The target is a type II toxin-antitoxin system VapC family toxin from Synechococcus elongatus.

Target sequence: MIQLLIDTHILVWYLQADHHLDAKTAELLEDTRYDLNVSIVSIWEMAIKSGLGKLSLTIEFKDLKDLLGRLSIAVLPVEFEDIHEYLNLPFFNDHRDPFDRMLIAQSMRRSLRIVSNDSSFDLYNVDRIWI

Starting nanobody, numbered sequentially along the chain: QVQLAETGGGLVQPGGARTLSCAASESVSSLLVTGWYRQAPGKPRELVAEITRNGRLRYGDSLKGRFTISRDNAANTVNLQMNNLAPEDTALYYCNALARRRGRIIDYWGQGTQVTVSS

Predicted structure:
């Protein structure tokens, strides 16, 4: 079973049927050959953006945990070993979003393929999917 | 608005089997999640089984192996096969669907069908 890690805005687009998520990516996320995962840090990022008024969710945040369970999307905790991988990530001269760095670390340590439209992930040894 | 109609309830002897069927007013393949819940008198409604649009399954605790959910896209139904029924399985069984409507995710419920397992 191939394991996918869904980045934050892809998750939001999927949950809200946003037109930014093209049909082929939506079909990928619904393919039963894949197990779907989201990081707890993406949930935290959603909370931060929603509290700042930078993200408009159509779902009540209090209902999100149950919804993810019903859609069979696992929420991955941050483990000490993820943090260790994060520490070892090379720095490039740009500032790097700590949420993105944790997704990269979790992807590398747990052998997950990342679903993201952010090509900057290609600087790392991750298997990025964007169709 | 999704309309759900349950059939298949009734009286069953202990150890017996029964299949519940839920007909939906729109294509079950367009619903995010479909499934069955149950509620015994004086108890909260609880998950029995559900199936996502892409076929992923979730069962209530201790029900896996005795109860099997399936979806029939041609008949446009979601079915619950219940085996080895016990008096503890006596409840009102509800069909449920989770659907997206105008950017909102909304639960829809049937009226329920009673399953009674005689002691």

All structures and changes in binding described here come from computation, and none has been measured.

## Variant 1: L98→Y

L98→Y, in the binder's CDR3, is strongly disfavored by the calculation relative to the starting design. The leucine rests against R70, a helix residue of the target that also forms salt bridges with binder E50 and D107. With tyrosine, the binder cannot be placed reliably, so its new contacts are unknown. A ring can stack well against arginine, but here it may be too bulky for the crowded surroundings. The starting design remains the incumbent.

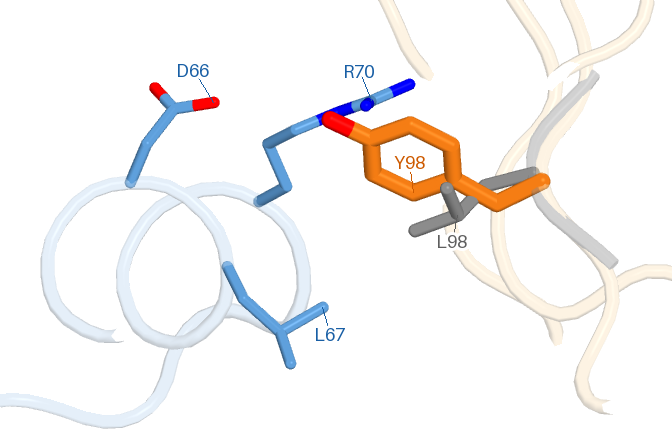
L98→Y laid onto the earlier design's pose near target D66, L67 and R70, with the old side chain gray, the new one orange and target residues blue. Only one of the repeated predictions is pictured each time, with dashes for its possible hydrogen bonds; only those that persist from model to model count as bonds in the text.

## Variant 2: R100→S

With R100→S, also in CDR3, the binder is predicted to bind much more weakly. The arginine hydrogen-bonds to the backbone of target Y14 and lies along Q16 and A17, where a helix gives way to a loop. The serine variant has no dependable pose. Serine can donate a hydrogen bond, but it is probably too short to reach the same backbone or cover the neighboring surface. The mutation is dropped.

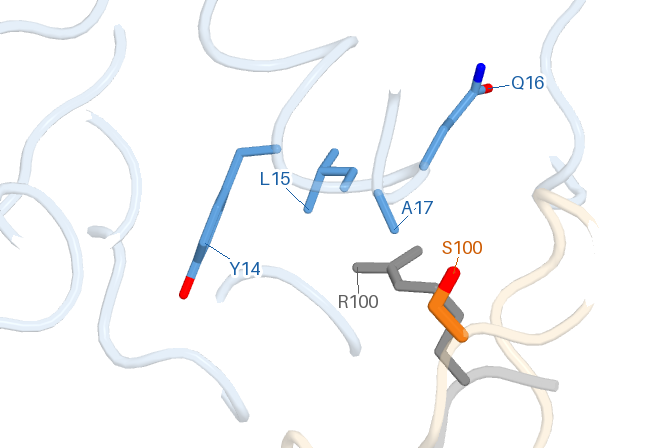
R100→S beside target Y14, L15, Q16 and A17.

## Variant 3: L98→I

L98→I comes out behind in the prediction, though by less than tyrosine did. Leucine's contact with target R70 again gives way to an uncertain binding mode. Isoleucine has the same size and hydrophobicity but branches closer to the backbone, which suggests that shape matters at this position. L98 stays.

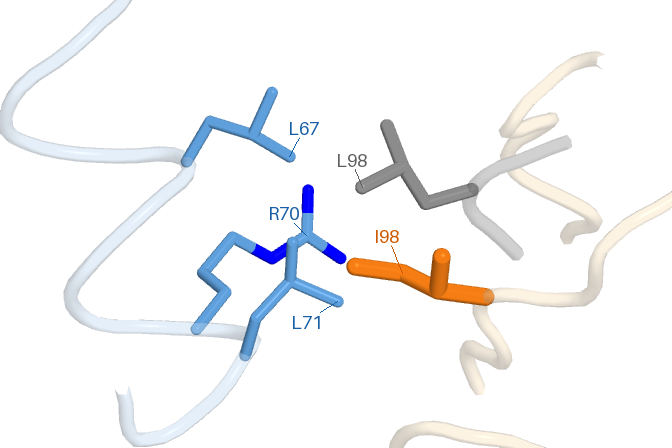
L98→I with target L67, R70 and L71.

## Variant 4: R100→Y

The calculation favors R100→Y. Tyrosine keeps the hydrogen bond to the target's Y14 backbone and the contact with A17, while giving up the one with Q16. Together with the serine result, this suggests that the position needs reach and a hydrogen-bond donor more than a positive charge. A rigid ring may supply both while losing less freedom on binding than a flexible arginine. This variant becomes the incumbent.

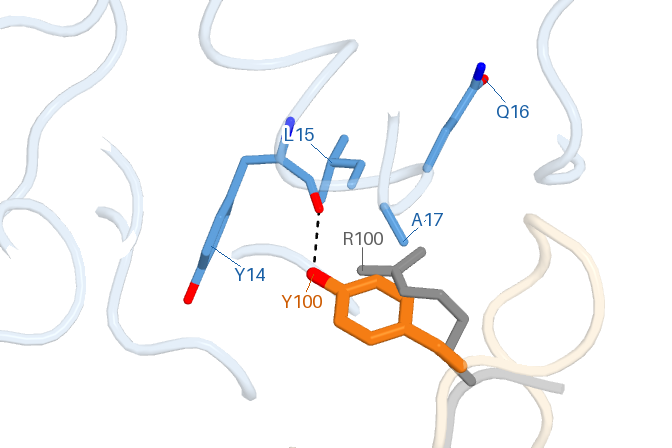
R100→Y next to target Y14, L15, Q16 and A17.

## Variant 5: I105→P

I105→P, in CDR3, comes out level with the incumbent in the prediction. Isoleucine touches target L15 and L67, whereas proline keeps L67 and exchanges L15 for the loop residue I59. Elsewhere, binder R56 gains contact with target T32, and binder Y100 adds a hydrogen bond to the target's L15 backbone. Either nonpolar side chain seems to suit this hydrophobic patch, and the added contacts bring no evident benefit. The incumbent keeps I105.

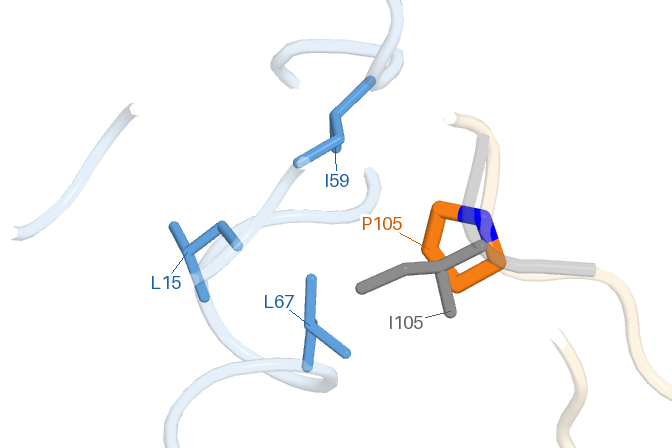
I105→P among target L15, I59 and L67.

## Variant 6: N96→L and Y100→F

The CDR3 pair N96→L and Y100→F falls far behind in the prediction. In the incumbent, N96 hydrogen-bonds to target R70, and Y100 to the backbone of target Y14. Neither new side chain can form such a bond, and the modelled complex becomes unreliable. Leaving these polar groups without partners is a plausible cause, but the loss cannot be assigned to either mutation alone. Neither is kept.

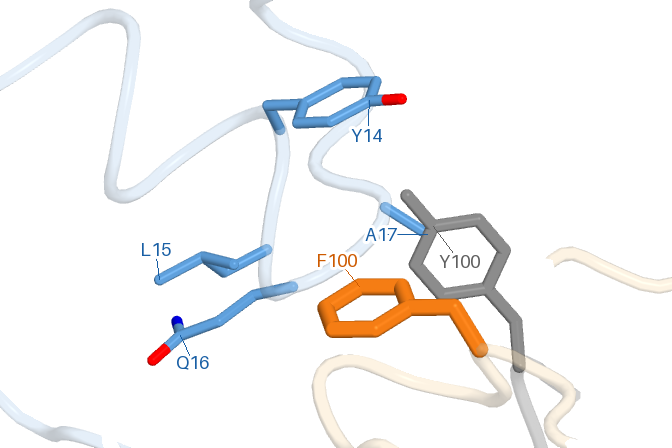
Y100→F laid onto the earlier design's pose, with target Y14, L15, Q16 and A17.

## Variant 7: R56→L

In CDR2, R56→L is heavily disfavored by the calculation. The arginine hydrogen-bonds to the target backbone at D31, in a loop, and Y34, in a strand, and also touches S72. No trustworthy pose emerges with leucine. Exposed backbone suits a long side chain with a polar tip, and leucine is both shorter and nonpolar, which probably explains the drop. R56 is retained.

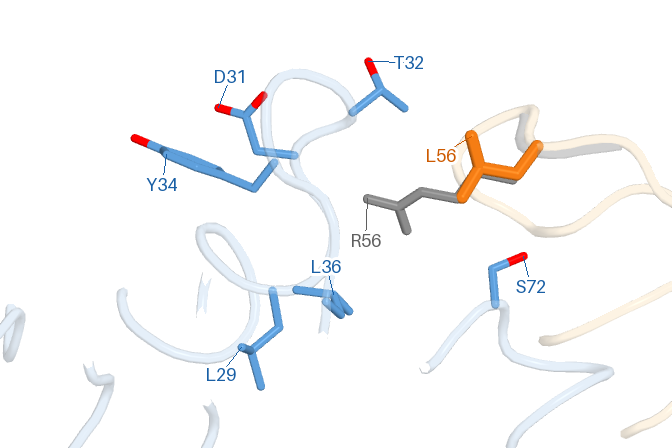
R56→L laid onto the earlier design's pose near target L29, D31, T32, Y34, L36 and S72.

## Variant 8: N54→G

With N54→G in CDR2, the binder is predicted to bind much more tightly. The asparagine hydrogen-bonds to the backbone of target E30 and sits against E30 and T32, while glycine only grazes them. The new contacts appear elsewhere: binder R56 now touches E30 and bonds to the target's L29 backbone, and binder R104 bonds to the target's T58 backbone.

Glycine takes up little room and permits backbone angles that other residues resist, so it may let CDR2 settle into a better fit. A residue that makes sensible contacts can apparently still hold its neighbors back. This variant is the new incumbent.

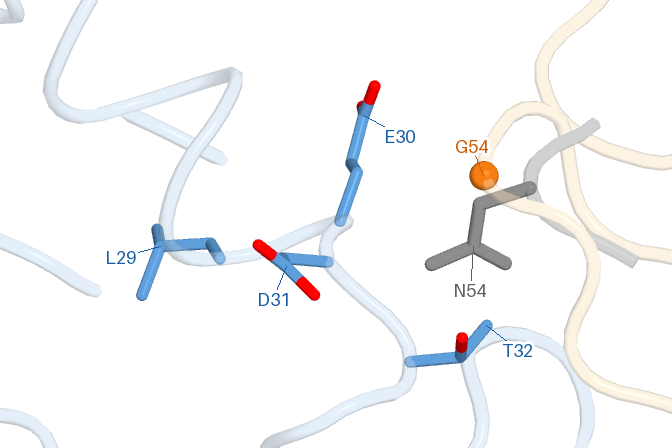
N54→G beside target L29, E30, D31 and T32.

## Variant 9: G54→Y

G54→Y at the same position comes out far behind in the prediction. Glycine's faint contact with target E30 and T32 is replaced by a binding mode too uncertain to interpret. Both asparagine and tyrosine fare much worse than glycine, consistent with a loop that needs space or backbone freedom here. G54 stays.

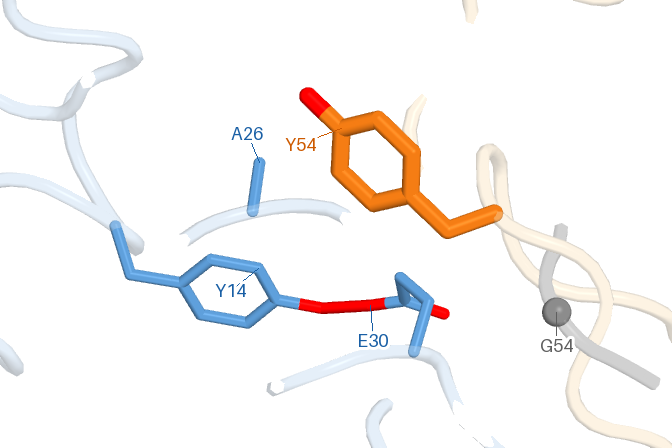
G54→Y with target Y14, A26 and E30.

## Variant 10: R53→Y and R104→S

Combining R53→Y in CDR2 with R104→S in CDR3 is disfavored by the calculation. Tyrosine still lies against target E30 but cannot keep the arginine's salt bridge to it. Serine loses R104's hydrogen bond to the target's T58 backbone and scarcely reaches that residue. A new hydrogen bond from the backbone of binder G54 to E30 evidently does not compensate. Either mutation, or both, could be responsible, and both arginines are kept.

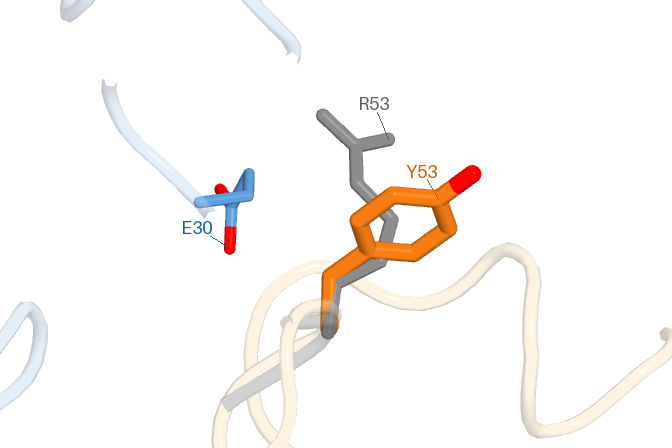
R53→Y facing target E30.

## Variant 11: T52→K and Y100→R

A variant carrying T52→K in CDR2 and Y100→R in CDR3 is predicted to bind far more weakly. Threonine touches target L71, whereas lysine lies against R70 and S72, bringing a positive charge near the target's arginine. R100 keeps the hydrogen bond to the target's Y14 backbone but leans on Y14 in place of A17.

The whole binder shifts. Its R56 loses the bonds to the target's L29 and D31 backbone and the contact with E30, and forms a salt bridge with D35. Binder L32 gains contact with E30, and R53 bonds to that residue's backbone. Arginine at 100 already trailed tyrosine on an earlier background, and the lysine may add crowding or repulsion, but their shares cannot be separated. The incumbent stands.

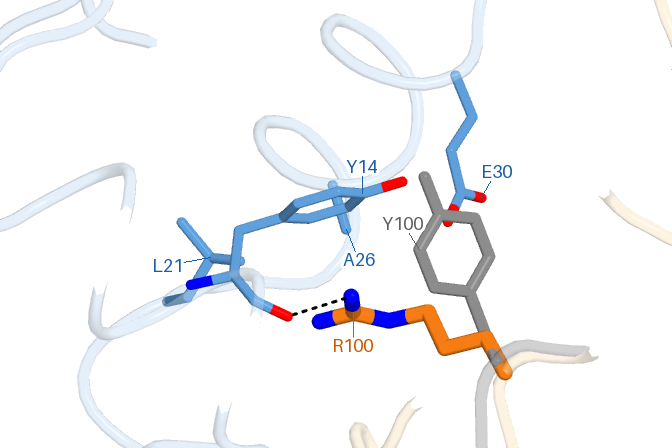
Y100→R with the old binder laid onto the new pose, showing target Y14, L21, A26 and E30.

## Variant 12: G55→V and L98→Y

The calculation strongly disfavors G55→V in CDR2 together with L98→Y in CDR3. In the incumbent, G55 just brushes target T32 and L98 meets R70, while the variant cannot be positioned with any certainty. L98→Y alone caused a large drop on the starting design and could account for this one, so little is learned about valine at 55. Both mutations are discarded.

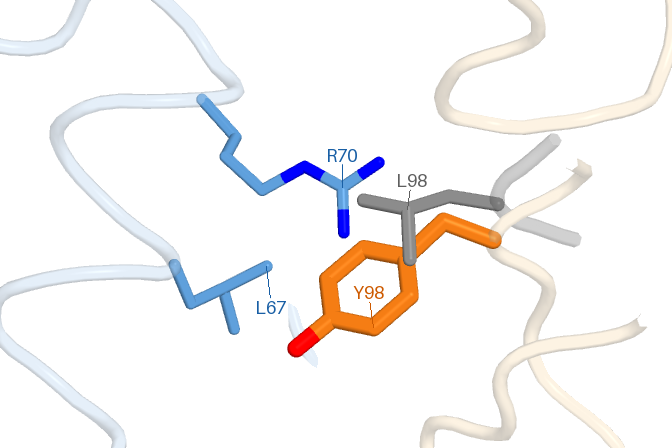
L98→Y near target L67 and R70.

## Variant 13: R56→Y

R56→Y in CDR2 comes out behind in the prediction. The arginine by now bonds to the target backbone at L29, D31 and Y34 and touches E30, L36 and S72. Tyrosine preserves most of this and adds contact with D31 and T32, but loses the L29 bond.

Unlike leucine earlier, it gives a well-defined complex, which supports the need for a long, polar side chain. Arginine may do best because its tip can donate hydrogen bonds in several directions, and its charge suits the acidic E30 and D31. R56 remains.

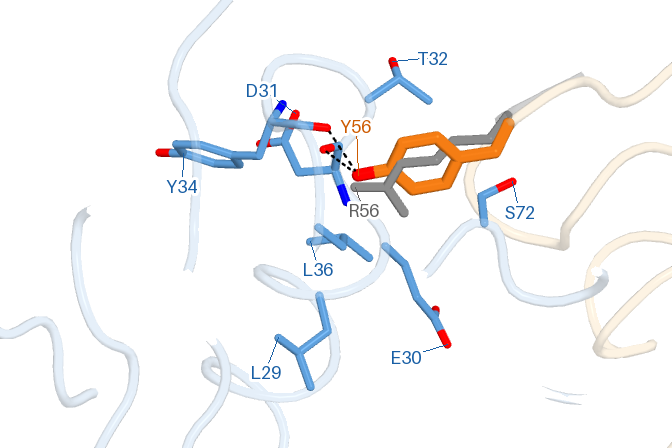
R56→Y among target L29, E30, D31, T32, Y34, L36 and S72.

## Variant 14: V33→I and I105→P

With V33→I in CDR1 and I105→P in CDR3, the binder is predicted to bind more tightly. Valine hardly reaches target R70 and L71 in the incumbent, while the slightly larger isoleucine sits firmly against both. Proline again trades target L15 for I59 and keeps L67. Binder Y100 gains contact with Q16, while binder R56 leaves S72, L98 leaves R70, and R104 loses its bond to the T58 backbone.

Proline alone made no appreciable difference earlier, so better filling by I33 is a tempting explanation. However, that comparison predates N54→G, and V33→I is never tested alone. Both mutations enter the incumbent.

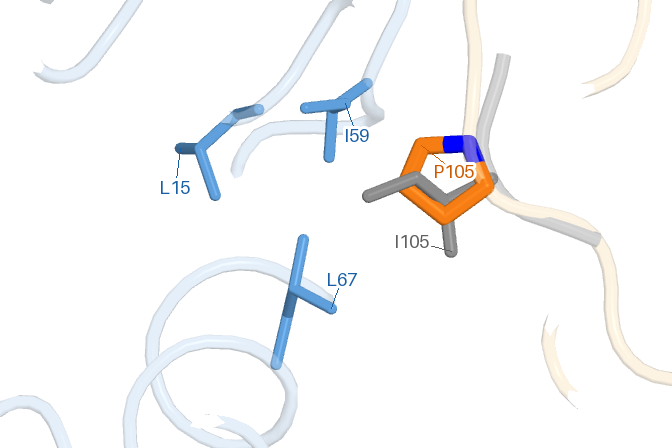
I105→P with target L15, I59 and L67.

## Variant 15: G103→F

G103→F, in CDR3, is predicted to bind about as well as the incumbent. Both residues hydrogen-bond to target T58 through their own backbone. The ring finds no new partner, and binder Y100 loses contact with Q16. The position seems to tolerate bulk without profiting from it, and G103 is kept.

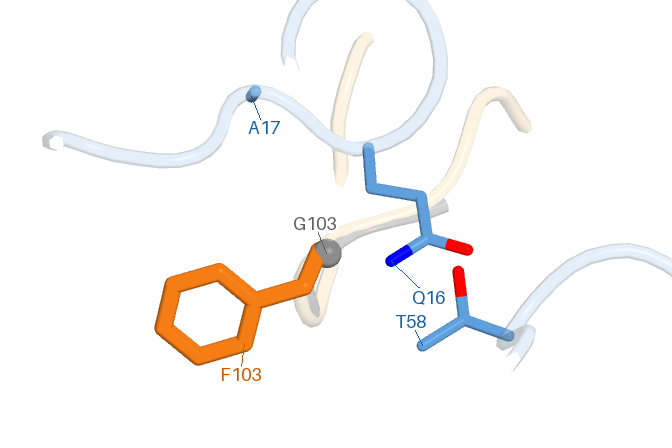
G103→F near target Q16, A17 and T58.

## The resulting design

The best design overall is variant 14, which carries V33→I, N54→G, R100→Y and I105→P. It comes out far ahead of the start in the prediction, with a confidently modelled interface.

Final sequence: QVQLAETGGGLVQPGGARTLSCAASESVSSLLITGWYRQAPGKPRELVAEITRGGRLRYGDSLKGRFTISRDNAANTVNLQMNNLAPEDTALYYCNALAYRRGRPIDYWGQGTQVTVSS

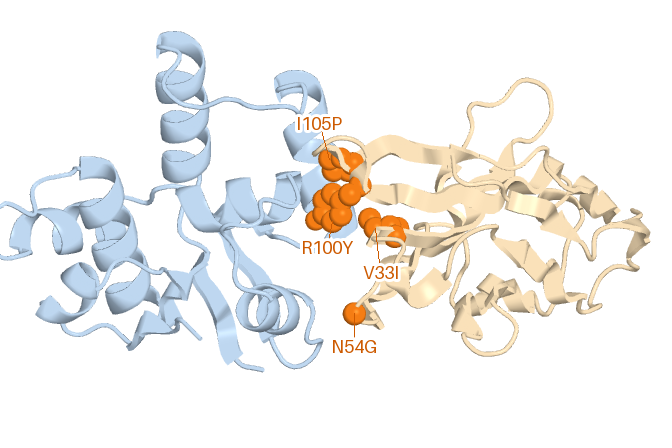
The whole final complex, with the target pale blue, the binder pale orange and the side chains that differ from the start as orange spheres.

## What the target asks of a binder

The predictions favor a binder built around target R70. Binder E50 and D107 form salt bridges with it, N96 adds a hydrogen bond, and I33 covers it along with L71, which L32 also touches. Binder R58 lies against R70 despite the like charge. E50, R58 and D107 are never varied, so their importance is inferred from structure alone. Leucine is preferred at 98, even though its contact with R70 is absent from the final model.

On either side, the calculation favors long donors that reach the target's backbone: R56 for L29, D31 and Y34, and Y100 for Y14. Glycine at 54 gives the largest predicted gain, apparently by letting CDR2 fit better, and R53 supplies a positive partner for target E30. The hydrophobic patch around target L67 accepts isoleucine or proline at 105, while position 103 contributes through its backbone.

The predictions argue against tyrosine or isoleucine at 98, asparagine or tyrosine at 54, leucine or tyrosine at 56, and a short side chain such as serine at 100. They also count against removing the polar groups at 96 and 100 together, replacing R53 and R104 together, and pairing K52 with R100, although those combinations leave each mutation's role unresolved.